Student: The target is the TcdB toxin N-terminal helical domain-containing protein from Escherichia coli, possibly just one domain of it: MSPKDKKLIKILKDEIRTYISLPEKNSRKGIESLKNQASILEKLRADVSPVVQDNISEIISSLHSEYKSLKVEIDKKFM

The starting binder is a nanobody: EVQLVESGGGLVQAGGSLRLSCVASGITLSISFMAWYRQPPGNERDWVATIFRRSTTYADSVKGRFTVSRDNAKNTLYLQMNSLEPEDTATYYCWDFFDDIWGQGTLVTVSS

This is the structural model for those sequences.
Amino acid sequence: MSPKDKKLIKILKDEIRTYISLPEKNSRKGIESLKNQASILEKLRADVSPVVQDNISEIISSLHSEYKSLKVEIDKKFM
Amino acid sequence: EVQLVESGGGLVQAGGSLRLSCVASGITLSISFMAWYRQPPGNERDWVATIFRRSTTYADSVKGRFTVSRDNAKNTLYLQMNSLEPEDTATYYCWDFFDDIWGQGTLVTVSS
Repeated sequence: MSPKDKKLIKILKDEIRTYISLPEKNSRKGIESLKNQASILEKLRADVSPVVQDNISEIISSLHSEYKSLKVEIDKKFM
Repeated sequence: EVQLVESGGGLVQAGGSLRLSCVASGITLSISFMAWYRQPPGNERDWVATIFRRSTTYADSVKGRFTVSRDNAKNTLYLQMNSLEPEDTATYYCWDFFDDIWGQGTLVTVSS
């Protein structure tokens, strides 16, 4: 695994820990964290085997669904 | 130090069930990208299943029969194997993608 990928993995782990520790995940910080996780995974996907690429693509899709759901929750708060 | 230790392998009759465990130390499974692989006797390792956060994915050959799950409190990864067939005979390994660490494996033998 390349030094670049090791650095990206460290950043991703830190982002996940930050997300888990948020007092309220249905927030702008929660949405931004999920988007950042997906962005890092996109970069990792370029350097891995086809099986792992497919796994990462499913995870990214799941992250996108999750933050869209949080956005709906936030929009309802302001109604 | 990261370590992965598989267990639960053994001899089982076709149609039977078996649950494999992978106990992790030195990492936190709730934030890890984990997979199960298997190596049939005399063959290459084949991907079986992956789990990360809320996502699970399976190889077509095991879909509907195998289930990967995680107990974060015990830091343990599981592979529930149902409707076992002789073709499932292999050494099963857990893999930590982020750290590129493998366990030592656990042997599953499925007899007719």

How does it sit?

Tutor: It lies against a largely helical surface. Its I31 and F33 in CDR1, F52 in CDR2, and W95, F97 and F98 in CDR3 meet mostly hydrophobic target residues, including I9, L12, I16, V52 and I59. Binder T50 and T57 hydrogen-bond to target N55, while salt bridges join binder R53 and R54 to target E66, and binder D99 to target K13. Numbering is sequential along each chain, with no antibody scheme. All structures and binding effects here are computed, not measured.

Student: Each variant is compared with the baseline, the best design so far. What about T50S, F52L and T57N together? Both threonines bond to target N55, and F52 rests on target I16 and I59.

Tutor: This variant is predicted to bind much more weakly. S50 keeps its hydrogen bond but loses its packing, N57 loses its bond, and L52 trades target I16 for L41. A looser fit is plausible, though the three effects can't be separated.

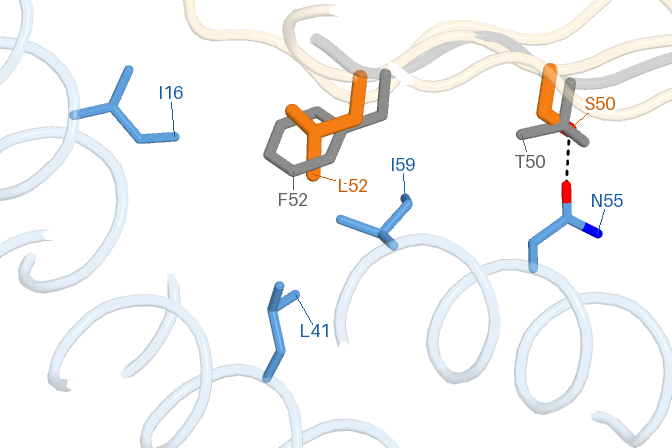
F52L and T50S near target I16, L41, N55 and I59, with old side chains gray, new ones orange and target residues blue. The close-ups each come from a single predicted structure, whose polar contacts are dashed; the text follows the consensus of the predictions, so the two can differ.

Student: And F33T, F97L and F98W? F33 touches target I56 and I59, F97 covers target M1, V48 and V52, and F98 meets target I9, L12 and K13.

Tutor: They are predicted to impair binding. W98 additionally reaches target L41 and I59, but T33 loses I56, and L97 gives up M1 and V48 while picking up N55. The larger ring may not make up for shrinking two others.

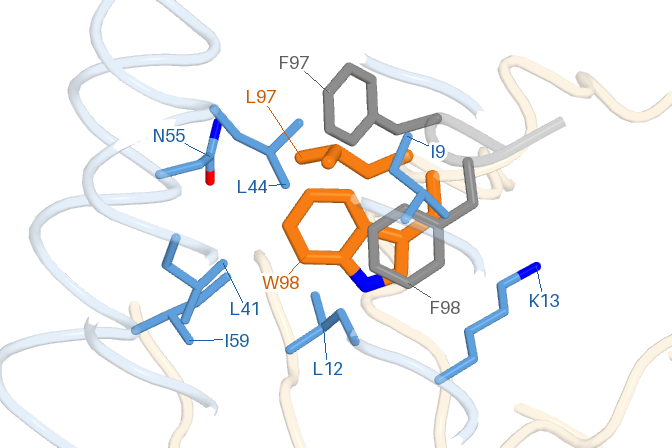
F98W and F97L with target I9, L12, K13, L41, L44, N55 and I59.

Student: What does F33K do alone, at that spot on target I56 and I59?

Tutor: It is predicted to impair binding severely, and no reliable pose emerges. Lysine probably puts a charge where the two isoleucines favor a nonpolar partner.

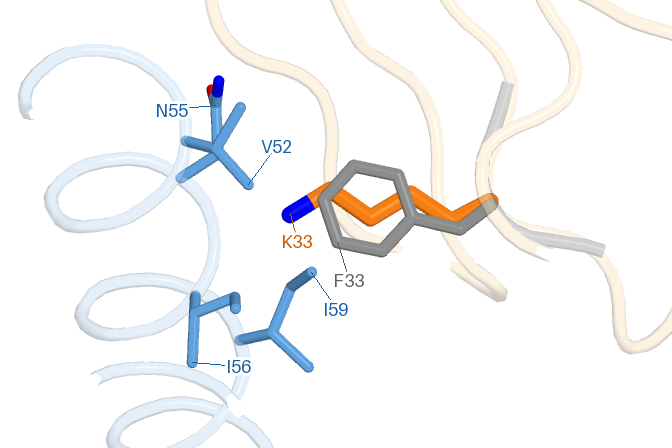
F33K laid onto the earlier design's pose, beside target V52, N55, I56 and I59.

Student: Take I31W, T50Q and R54K. The old residues contact target I16 and R17, N55, and E66, respectively.

Tutor: The combination is predicted to bind far more weakly. W31 swaps target R17 for Y19 and I20, and Q50 still bonds to N55. K54 finds no stable partner despite keeping the charge, and binder F97 slips off target V48 and V52. Either loss could contribute.

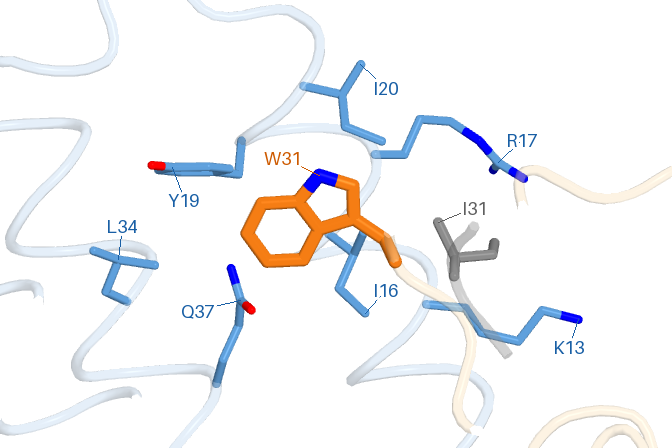
I31W among target K13, I16, R17, Y19, I20, L34 and Q37.

Student: How about T57S, where threonine bonds to target N55 and leans on E58?

Tutor: That is predicted to improve binding, so it becomes the baseline. Serine hydrogen-bonds to target E58 instead. Without the methyl group, the hydroxyl may be freer to reach that carboxylate.

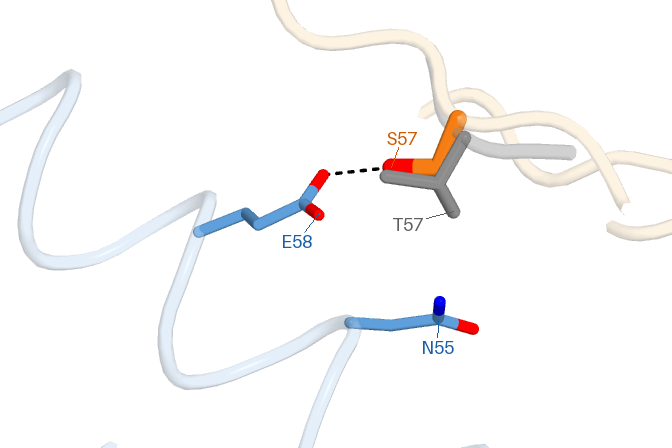
T57S beside target N55 and E58.

Student: What about F97L by itself, replacing the ring on target M1, V48 and V52?

Tutor: Binding is predicted to be much weaker. Leucine keeps M1 and V52 but misses V48, so in this baseline the ring's reach seems useful.

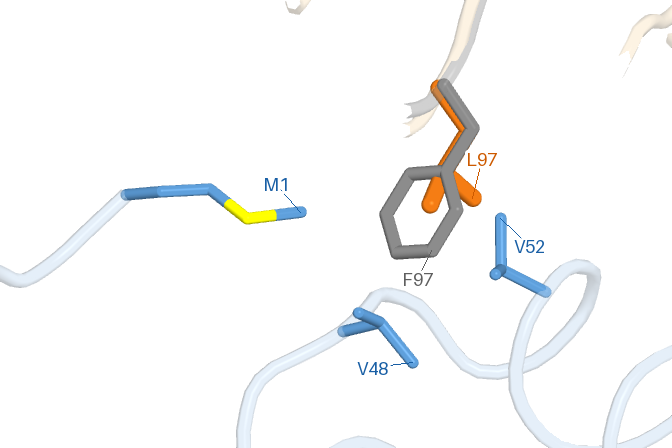
F97L with target M1, V48 and V52.

Student: Consider I31D, T50I and D99N. I31 lies on target I16 and R17, T50 bonds to target N55, and D99 pairs with target K13.

Tutor: This set is predicted to impair binding greatly, with no dependable pose. It brings a charge beside a hydrophobic residue, removes a hydroxyl and neutralizes a salt-bridge partner. Any of those might be responsible.

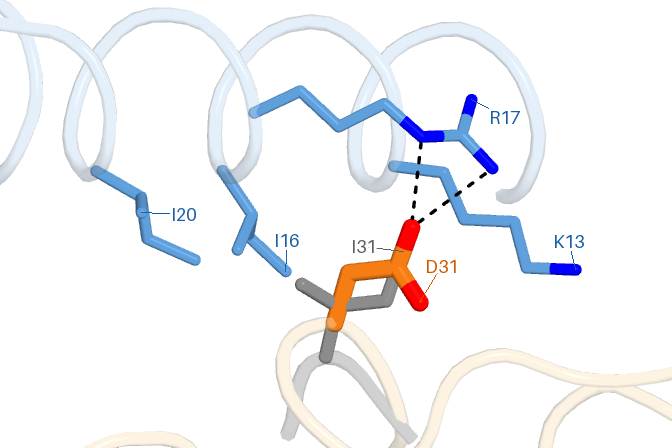
I31D near target K13, I16, R17 and I20.

Student: And R53N, S57K and F98W? In this baseline R53 contacts target Q37, L63 and E66, S57 bonds to target E58, and F98 sits on target I9, L12 and K13.

Tutor: The variant is predicted to bind much more weakly. K57 forms a salt bridge with E58 and W98 keeps the old partners, but the pose moves. N53 only grazes target Y19 and E66, and binder R54 stops packing against E66. The new ion pair may not offset that loosening.

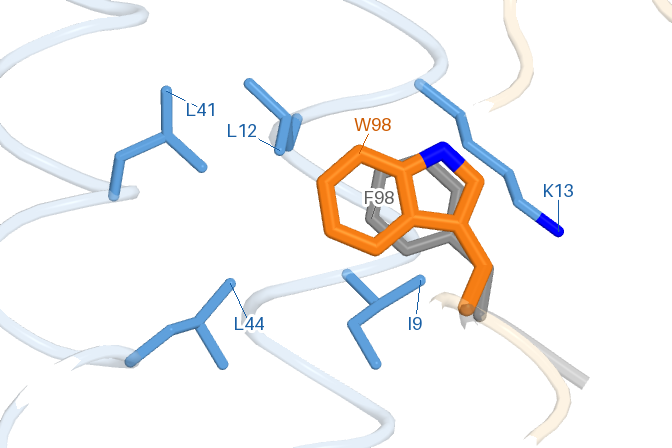
F98W with target I9, L12, K13, L41 and L44.

Student: What about S30E, S57F and F97L? S30 just brushes target I20, S57 bonds to target E58, and F97 covers target M1, V48 and V52.

Tutor: Together they are predicted to bind more tightly, and all three enter the baseline. E30 settles on I20, F57 spreads over target N55, E58 and I59, and binder F33 gains V52. L97 retains only M1. Since F97L alone was unfavorable, its companions may compensate for it or change its surroundings.

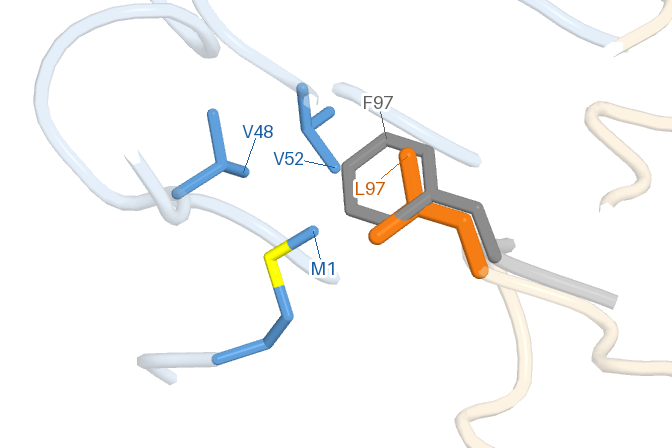
F97L alongside target M1, V48 and V52.

Student: Suppose F57T replaces that ring on target N55, E58 and I59.

Tutor: Restoring threonine is predicted to impair binding. The hydrogen bond to N55 returns, but contact with I59 goes, and binder F33 loses target V52. Here the ring's broad coverage appears to be worth more than that bond.

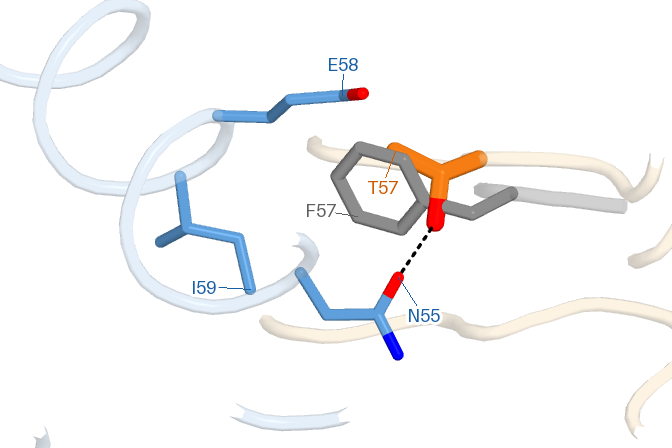
F57T beside target N55, E58 and I59.

Student: What of F52L alone, where the ring spans target I16 and I59?

Tutor: The model predicts far weaker binding. Leucine holds only I59, and binder L97 loses target M1. Hydrophobicity alone seems insufficient without the ring's size and shape.

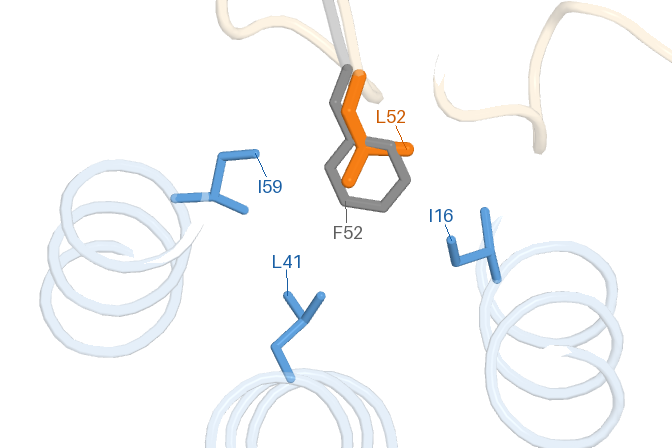
F52L with target I16, L41 and I59.

Student: And I31L, R54Y and F98L? I31 now touches target K13, I16 and R17, R54 pairs with target E66, and F98 covers target I9, L12 and K13.

Tutor: These are predicted to impair binding strongly. L31 loses K13, Y54 makes no lasting contact, and L98 keeps only I9. All three sites thin out, so no single swap can be blamed.

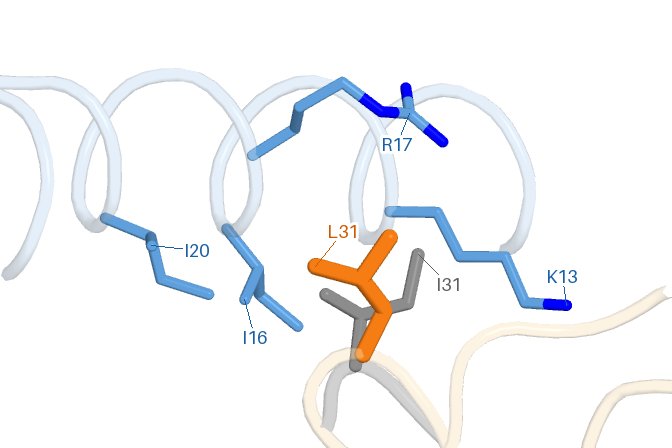
I31L near target K13, I16, R17 and I20.

Student: How does L97K fare, given that leucine touches just target M1?

Tutor: It is predicted to bind much more weakly. Lysine hardly reaches M1, and binder W95 loses target V52. A charge probably suits this nonpolar patch poorly.

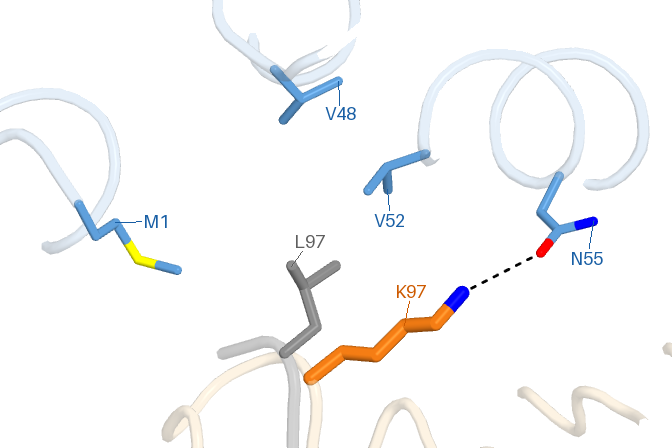
L97K with target M1, V48, V52 and N55.

Student: And F52D, again at the ring on target I16 and I59?

Tutor: Binding is predicted to be far weaker. Aspartate only skims I59, the binder shifts, and its E30 and I31 lose target I20 and R17. Binder Y37 gains a bond to the backbone of target V51, apparently too little compensation. As with leucine, the span between the isoleucines is lost, now with a charge added.

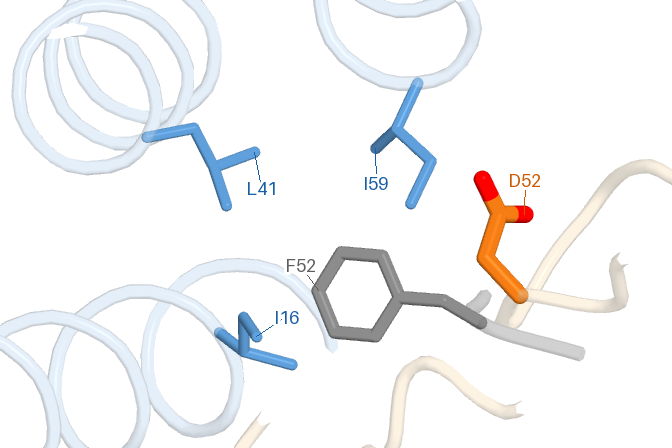
F52D near target I16, L41 and I59.

Student: What about E30D, where glutamate rests on target I20?

Tutor: The swap is predicted to impair binding sharply. D30 has no consistent contact, and binder F33 and F57 lose target V52 and N55, though other contacts form. With charge unchanged, glutamate's extra methylene probably matters, but the contacts don't fully explain so large an effect.

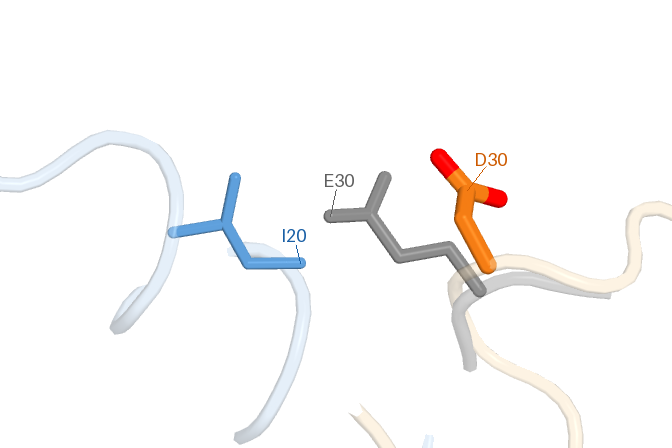
E30D beside target I20.

Student: Take F33P, F98W and D99A. F33 covers target V52, I56 and I59, F98 meets target I9, L12 and K13, and D99 pairs with that lysine.

Tutor: This variant is predicted to bind much more weakly. P33 scarcely meets I59, W98 trades K13 for target L41 and L44, and A99 cannot form the salt bridge. Lost packing and charge pairing may both count. Tryptophan at 98 has appeared only alongside other swaps, so its own effect is unknown.

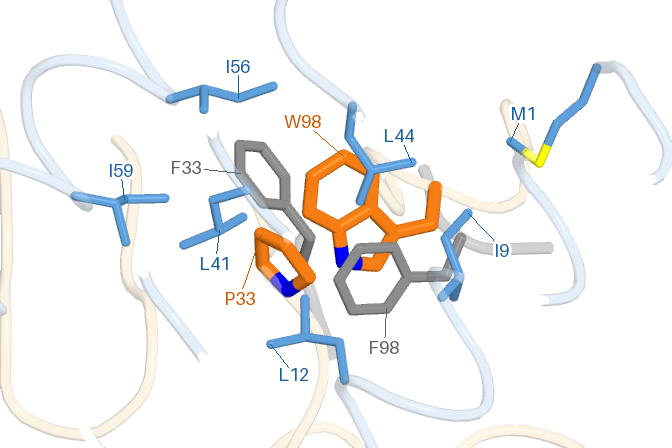
F98W and F33P with target M1, I9, L12, L41, L44, I56 and I59.

Student: And S55F? The binder's serine makes only glancing contact with target I59 and S62.

Tutor: It is predicted to bind more tightly and becomes the baseline. F55 lies against target I59, S62 and L63. Binder R53 gives up its salt bridge with target E66 and packs against I16 and I20. The ring likely buries hydrophobic surface that serine left uncovered.

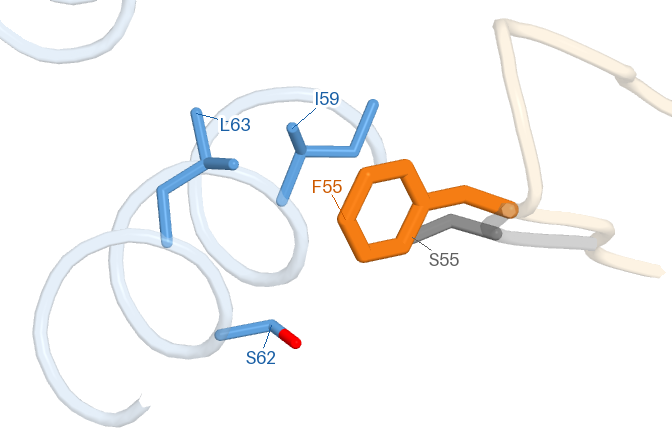
S55F with target I59, S62 and L63.

Student: Which design is best overall?

Tutor: That one, carrying S30E, S55F, T57F and F97L relative to the start. It is predicted to bind far more tightly than the starting nanobody, with a confidently modelled interface: EVQLVESGGGLVQAGGSLRLSCVASGITLEISFMAWYRQPPGNERDWVATIFRRFTFYADSVKGRFTVSRDNAKNTLYLQMNSLEPEDTATYYCWDLFDDIWGQGTLVTVSS

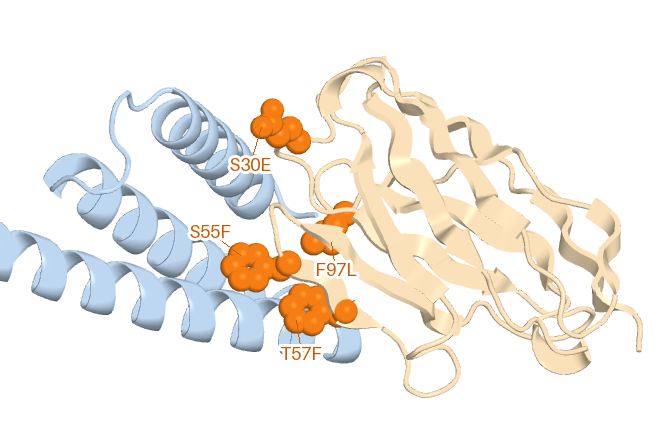
The whole final complex, with the target pale blue, the binder pale orange and side chains that differ from the start as orange spheres.

Student: So what does this target want from a binder?

Tutor: The predictions favor broad hydrophobic coverage around target I59, with phenylalanines at binder positions 33, 52, 55 and 57 that also reach target V52, I56, I16 and L63. They favor glutamate over aspartate at binder 30, against target I20, and a nonpolar residue at 97, near target M1 and V52. Leucine served there only with accompanying swaps.

Binder I31 on target I16, F98 on target I9 and L12, T50's bond to target N55, and the R54 and D99 salt bridges to target E66 and K13 all persist. They look worth keeping, though none was changed alone. The predictions argue against charges at binder 33, 52 or 97, against shrinking the ring at 52, and against trading broad packing for a single hydrogen bond.